The target is an SRPBCC domain-containing protein from Chloroflexota, or possibly one domain of it.

Target sequence: MTANPETVVIKSILVHRELATAFRLWTEHIRSWWPAGHSLSGDPKTQVFLEGWVGGRFFERTSNGDELVWGHVTRWEPPYRLGHTWFLGSGQNLPSEVEVTFTPAGEGITRVEVSHRGPEHIGEVWWTIKARFHAGWEKVLGEFQHFN

Starting binder: QPIPDLSEEEMELGLIADDPDLPEETKAKIRAVMKKYGFKSPFAFLDAAVQVLAERLREAREQQ

Backbone model:
Amino acid sequence: MTANPETVVIKSILVHRELATAFRLWTEHIRSWWPAGHSLSGDPKTQVFLEGWVGGRFFERTSNGDELVWGHVTRWEPPYRLGHTWFLGSGQNLPSEVEVTFTPAGEGITRVEVSHRGPEHIGEVWWTIKARFHAGWEKVLGEFQHFN
Amino acid sequence: QPIPDLSEEEMELGLIADDPDLPEETKAKIRAVMKKYGFKSPFAFLDAAVQVLAERLREAREQQ
């Protein structure tokens, strides 16, 4: 049951927000802080959306109205965690899985942790590219941290 | 959507296409490949490169 470290990218940060606020800012306000240019479209005006229910979409809507899906929500447990699939950098045929967890880390401080697991059936491909996902999540978490 | 027929070098560039710390010469090569195939972002290029790599590894396995 324990995740194999070779197949999982884990990154965490601390934010100076209460637990429920950090969760809300991550989810409901994602379009306010998601890194510019970190999108399939490359449209600097793209808007990012995360639908707050299991089966909802994680997607962008470009300035000309095109919607590009990045994944689907698999877990929605406010204010503690969410999970979703992730197509960026692996295509719809090779979805990976992301879990974002929020835990108390002191007075008015929340630990936000991203756990990103590649699909097991592409083994060596995942291991080849996981450093890019490590860097990508560092960028995402850095922007969220600065937003707070 | 068909997987682009990337050369080996083009695929290898795609696998690092989203790295902001690359030398400018490498970034220029990435931009040129993106223009050639119509990739709208480094992420789209990375996505395509991952699919090409996965297909090539699958084909190599089947030939053994």

All structures and outcomes here are computed, and none has been checked by experiment.

## Variant 1

Problem. What follows from changing the binder's serine 41 to lysine?

Solution. The substitution is predicted to be damaging. Ser41, in a binder loop, hydrogen-bonds to the backbone of target Ser39 and Leu40. With lysine, the complex cannot be modelled reliably. A long side chain probably cannot reproduce this close approach, and the starting design remains the incumbent.

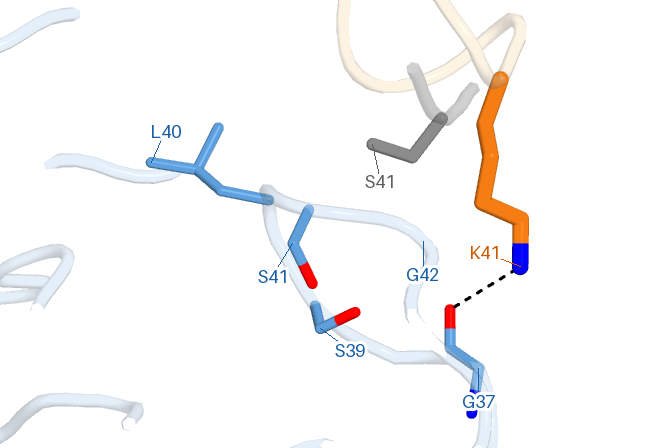
Serine 41 to lysine near target Ser39 and Leu40, with the old side chain gray, the new one orange and target residues blue. Each close-up shows one of several predicted models, with close polar atoms joined by dashes; the text follows the consensus of the predictions, so the two can differ.

## Variant 2

Problem. How does the binder fare with aspartate 19 to tryptophan and alanine 44 to tyrosine together?

Solution. It is inferior by the score, and both are dropped. Asp19, in a loop, forms a salt bridge with target Arg132, while Ala44, in helix 3, grazes target Leu40. The variant has no dependable placement. Lost charge pairing or added bulk could be responsible.

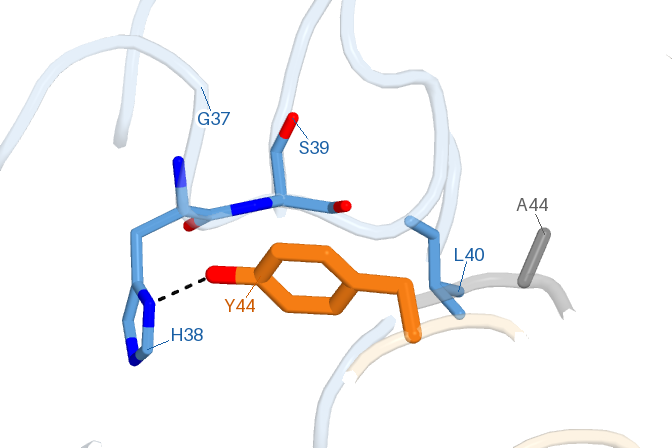
Alanine 44 to tyrosine, with target His38, Ser39 and Leu40.

## Variant 3

Problem. What is the effect of leucine 15 to arginine with phenylalanine 43 to asparagine?

Solution. The pair is predicted to be deleterious and is discarded. Leu15, in helix 1, lightly touches target Ile129 and Arg132; Phe43, in helix 3, rests against target His38, Ser39 and Leu88. The variant's position on the target is uncertain. Arginine may repel Arg132, and asparagine offers little nonpolar surface, but their effects cannot be separated.

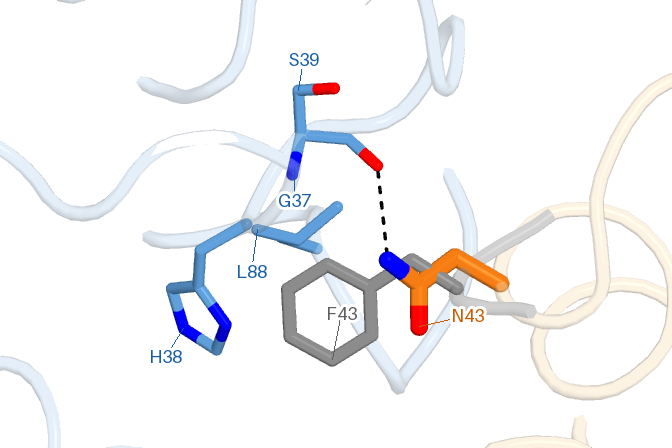
Phenylalanine 43 to asparagine, with target His38, Ser39 and Leu88.

## Variant 4

Problem. Does leucine 57 to asparagine, in helix 3, matter?

Solution. It is predicted to be neutral, so the incumbent stays. Both side chains only brush target Glu124 and Val125, suggesting little hydrophobic contact to lose here.

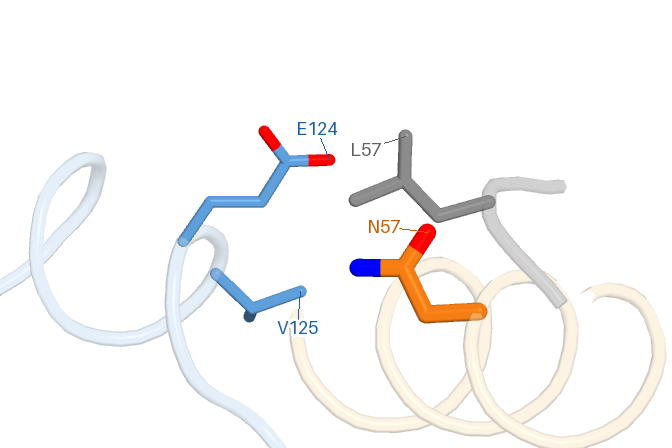
Leucine 57 to asparagine, with target Glu124 and Val125.

## Variant 5

Problem. What happens when phenylalanine 43 to tyrosine accompanies valine 50 to serine?

Solution. The prediction is that they are damaging, and neither is kept. Phe43 lies against target His38, Ser39 and Leu88, and Val50 against target Ile129. No trustworthy complex emerges. Each substitution adds a hydroxyl at a packing position, and either might be the cause.

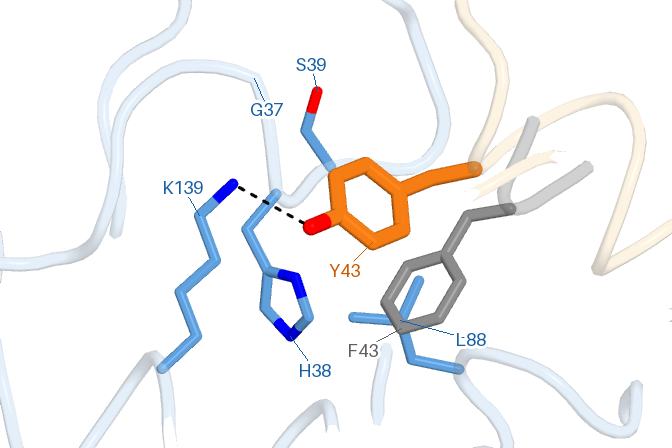
Phenylalanine 43 to tyrosine, with target His38, Ser39, Leu88 and Lys139.

## Variant 6

Problem. How does isoleucine 16 to leucine, in helix 1, compare with the incumbent?

Solution. It is predicted to be tolerated, without a gain, and Ile16 stays. The isomers are similarly hydrophobic, and each just reaches target Arg132.

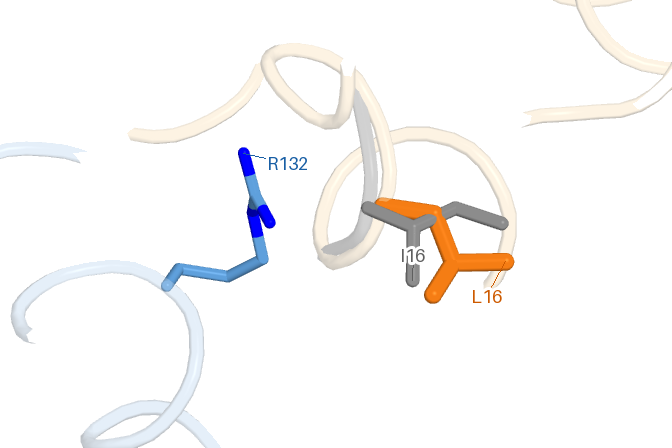
Isoleucine 16 to leucine, with target Arg132.

## Variant 7

Problem. What does the binder's serine 41 to histidine do?

Solution. This variant is inferior by the score and is set aside. Serine bonds to the backbone of target Ser39 and Leu40, whereas histidine leaves the binding mode unresolved. Its ring can form hydrogen bonds but is probably too large here.

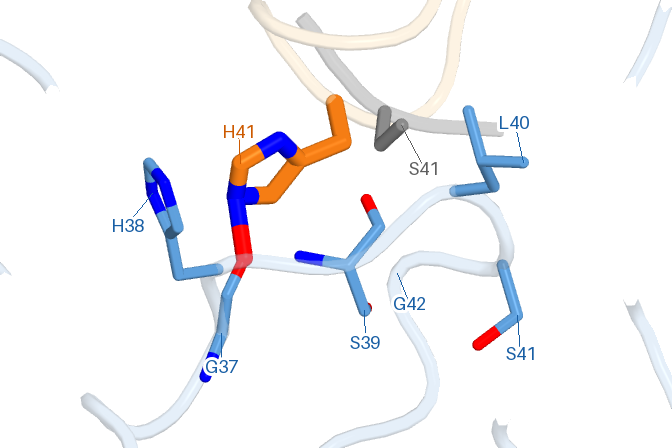
Serine 41 to histidine, with the target loop from Gly37 to Gly42.

## Variant 8

Problem. What comes of phenylalanine 43 to isoleucine alone?

Solution. It is predicted to be strongly advantageous and becomes the incumbent. Isoleucine meets the same target residues, His38, Ser39 and Leu88, and binder Asp47 gains contact with target Gly91. These small changes do not explain so large a gain. Perhaps a compact hydrophobic side chain lets helix 3 settle better than a ring does.

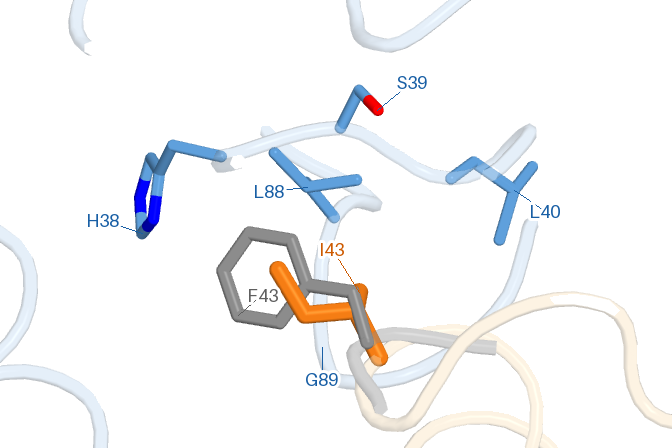
Phenylalanine 43 to isoleucine, with target His38, Ser39, Leu40 and Leu88.

## Variant 9

Problem. With Ile43 in place, how does leucine 46 to arginine, in helix 3, fare?

Solution. By the score it is far inferior, so Leu46 stays. Leucine lies against target Gly89, while arginine meets target Phe133 instead. Binder Ile43 gains target Leu40, but Asp47 loses its hydrogen bonds to the target's Gly89 and Ser90 backbone, and Val50 leaves Ser90. In this background, arginine seems to dislodge the helix from that target loop.

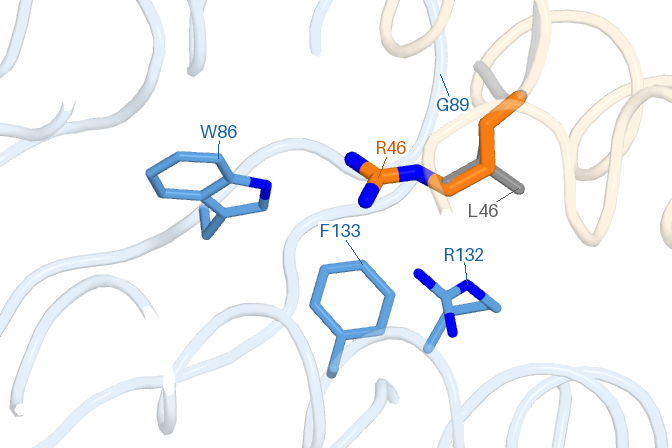
Leucine 46 to arginine, with target Trp86, Gly89, Arg132 and Phe133.

## Variant 10

Problem. What is expected of the binder's serine 41 to tyrosine?

Solution. It is predicted to be severely deleterious and is rejected. The incumbent's serine bonds to the backbone of target Leu40; with tyrosine, no reliable arrangement is found. The hydroxyl survives, but a ring presumably carries it too far out.

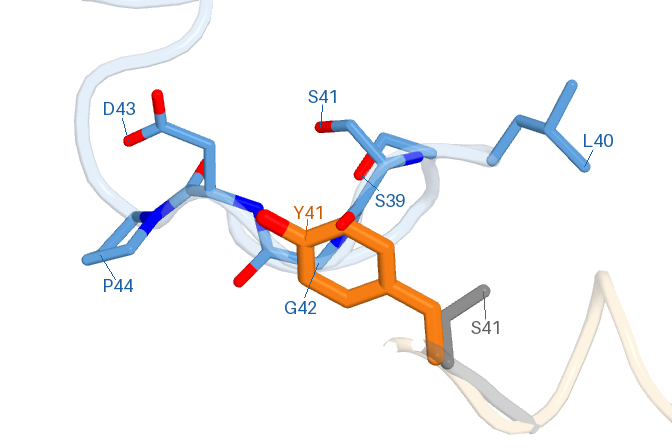
Serine 41 to tyrosine, overlaid on the incumbent's pose, with the target loop from Ser39 to Pro44.

## Variant 11

Problem. How do the binder's serine 41 to isoleucine and leucine 57 to glutamate perform together?

Solution. They are predicted to be highly damaging, leaving the incumbent unchanged. Ser41 bonds to target Leu40, and Leu57 now rests on target Val125. The variant cannot be placed with confidence. Isoleucine lacks a hydroxyl and glutamate may repel target Glu124. Earlier variants cast suspicion on position 41, though this one does not isolate it.

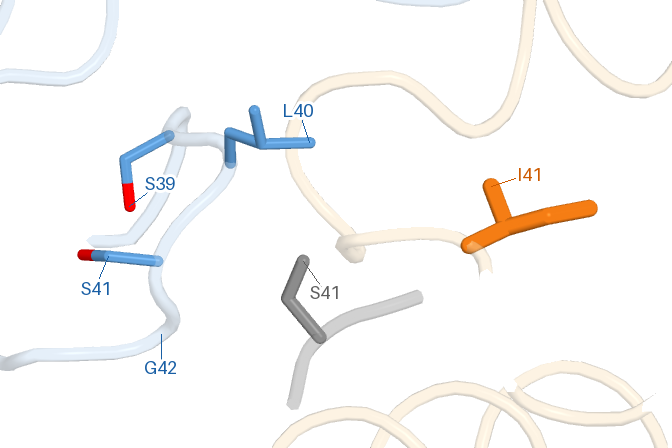
Serine 41 to isoleucine, overlaid on the incumbent's pose, with target Ser39 to Gly42.

## Variant 12

Problem. What results from aspartate 47 to leucine, in helix 3?

Solution. A deleterious effect is predicted, and Asp47 stays. Aspartate bonds to the backbone of target Gly89 and Ser90 and touches Gly91. Leucine instead contacts target Leu40, Phe87, Leu88 and Phe133. Despite gains at binder Leu15, Asp18 and Lys40, Ile43 loses target Ser39 and Leu88, and Leu46 loses Gly89. The new hydrophobic packing appears to displace its neighbors.

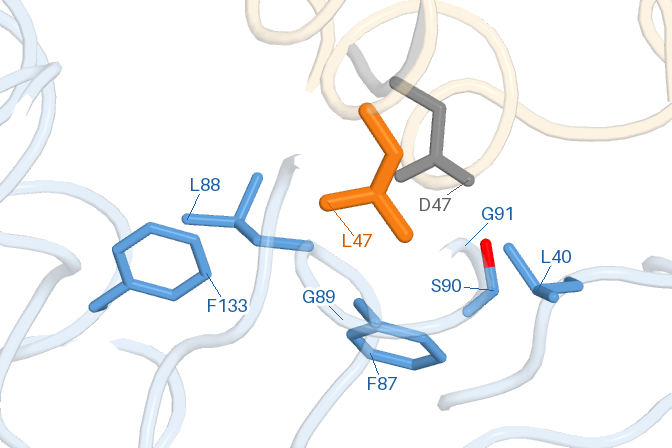
Aspartate 47 to leucine, with target Leu40, Phe87 to Gly91, and Phe133.

## Variant 13

Problem. And aspartate 47 to glycine?

Solution. This is predicted to be neutral and is not adopted. Glycine gives up aspartate's hydrogen bonds and only skims target Gly89, Ser90 and Gly91. Binder Lys40 gains contact with target Ser41, and binder Gln51 bonds to target Asn93, possibly compensating. Lost hydrogen bonds alone therefore seem insufficient to explain leucine's result.

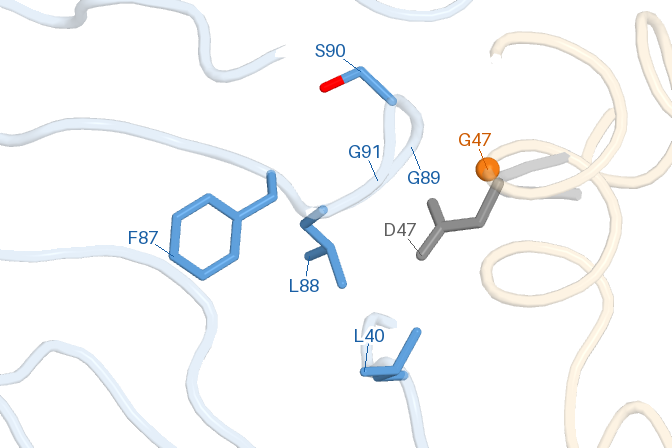
Aspartate 47 to glycine, with target Gly89, Ser90 and Gly91.

## Variant 14

Problem. Where does aspartate 47 to asparagine stand?

Solution. It is superior by the score and becomes the incumbent. Asparagine keeps the bonds to the target's Gly89 and Ser90 backbone and adds one to that of Phe87, although binder Ala54 loses target Leu94. An amide can donate as well as accept hydrogen bonds, which may suit this loop.

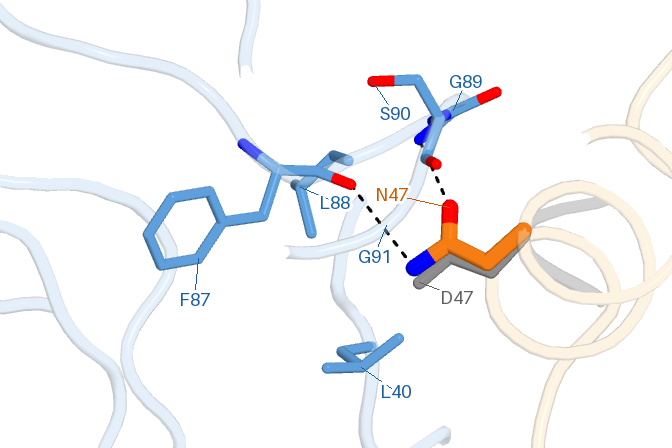
Aspartate 47 to asparagine, with the target loop from Phe87 to Gly91.

## Variant 15

Problem. What does leucine 46 to arginine do beside Asn47?

Solution. Here it is predicted to be tolerated, with no advantage, so Leu46 stays. Arginine keeps leucine's contact with target Gly89 and bonds to its backbone, but also presses against the like-charged target Arg132, perhaps offsetting the gain. Binder Asn47 trades its backbone bond with target Phe87 for one with Gly91. The contrast with variant 9 suggests that position 46 depends on its neighbor.

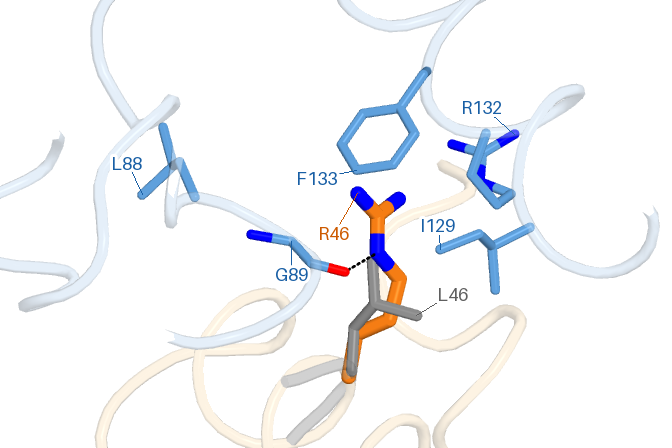
Leucine 46 to arginine, with target Gly89, Ile129 and Arg132.

## Variant 16

Problem. What follows from asparagine 47 to glutamate with glutamine 51 to asparagine, both in helix 3?

Solution. The pair is predicted to be beneficial and is carried forward. Glu47 keeps the backbone bond to target Gly89, loses those to Phe87 and Ser90, and lies along Gly89, Ser90 and Gly91. Asn51 retains glutamine's bond to the Ser90 backbone but leaves target Leu94. Binder Leu15, Ile43 and Leu46 gain contact with target Thr128, Leu40 and Arg132, respectively. Broader packing may explain the gain, which cannot be assigned to either substitution alone.

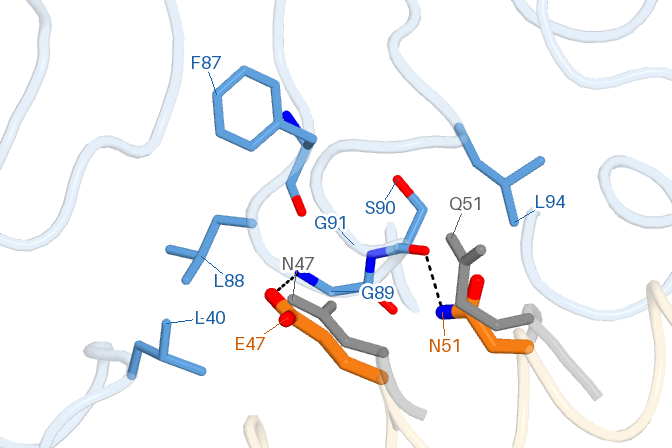
Asparagine 47 to glutamate and glutamine 51 to asparagine, with target Phe87 to Gly91 and Leu94.

## What the predictions favor

Variant 16 is the best overall, far superior to the start by the score, with a confidently modelled interface. It carries Ile43, Glu47 and Asn51.

Final binder: QPIPDLSEEEMELGLIADDPDLPEETKAKIRAVMKKYGFKSPIAFLEAAVNVLAERLREAREQQ

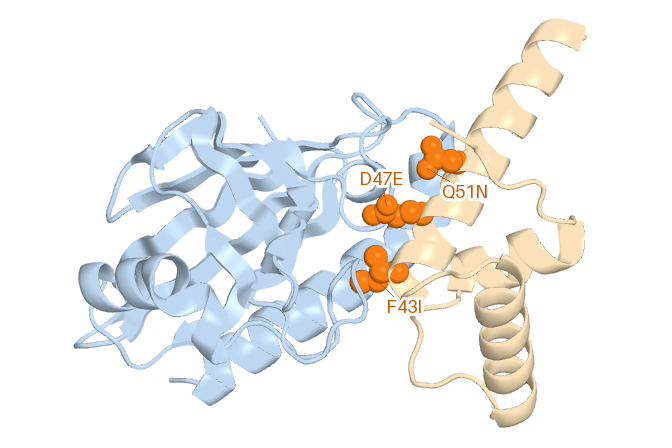
The final complex, with the target pale blue, the binder pale orange and side chains that differ from the start as orange spheres.

The predictions favor a binder that fits closely against two target loops. At the Ser39 and Leu40 backbone, binder position 41 suits a small hydrogen-bonding serine. Position 43 suits isoleucine, a compact hydrophobic side chain against target His38, Ser39, Leu40 and Leu88. Along target Gly89 to Gly91, polar side chains that reach the backbone do best: asparagine at 47, or better still Glu47 together with Asn51.

On the target's helical face, binder Asp18 and Asp19 pair with Arg132, and binder Arg61 with Glu124. Binder Leu15, Leu46, Val50, Leu53 and Leu57 supply packing, mainly against target Glu124, Thr128, Ile129 and Arg132. Most of these positions are not varied alone, so their support comes chiefly from the modelled structure.

The predictions argue against larger side chains at 41, a return to phenylalanine at 43, leucine at 47, and arginine at 46, which is at best neutral.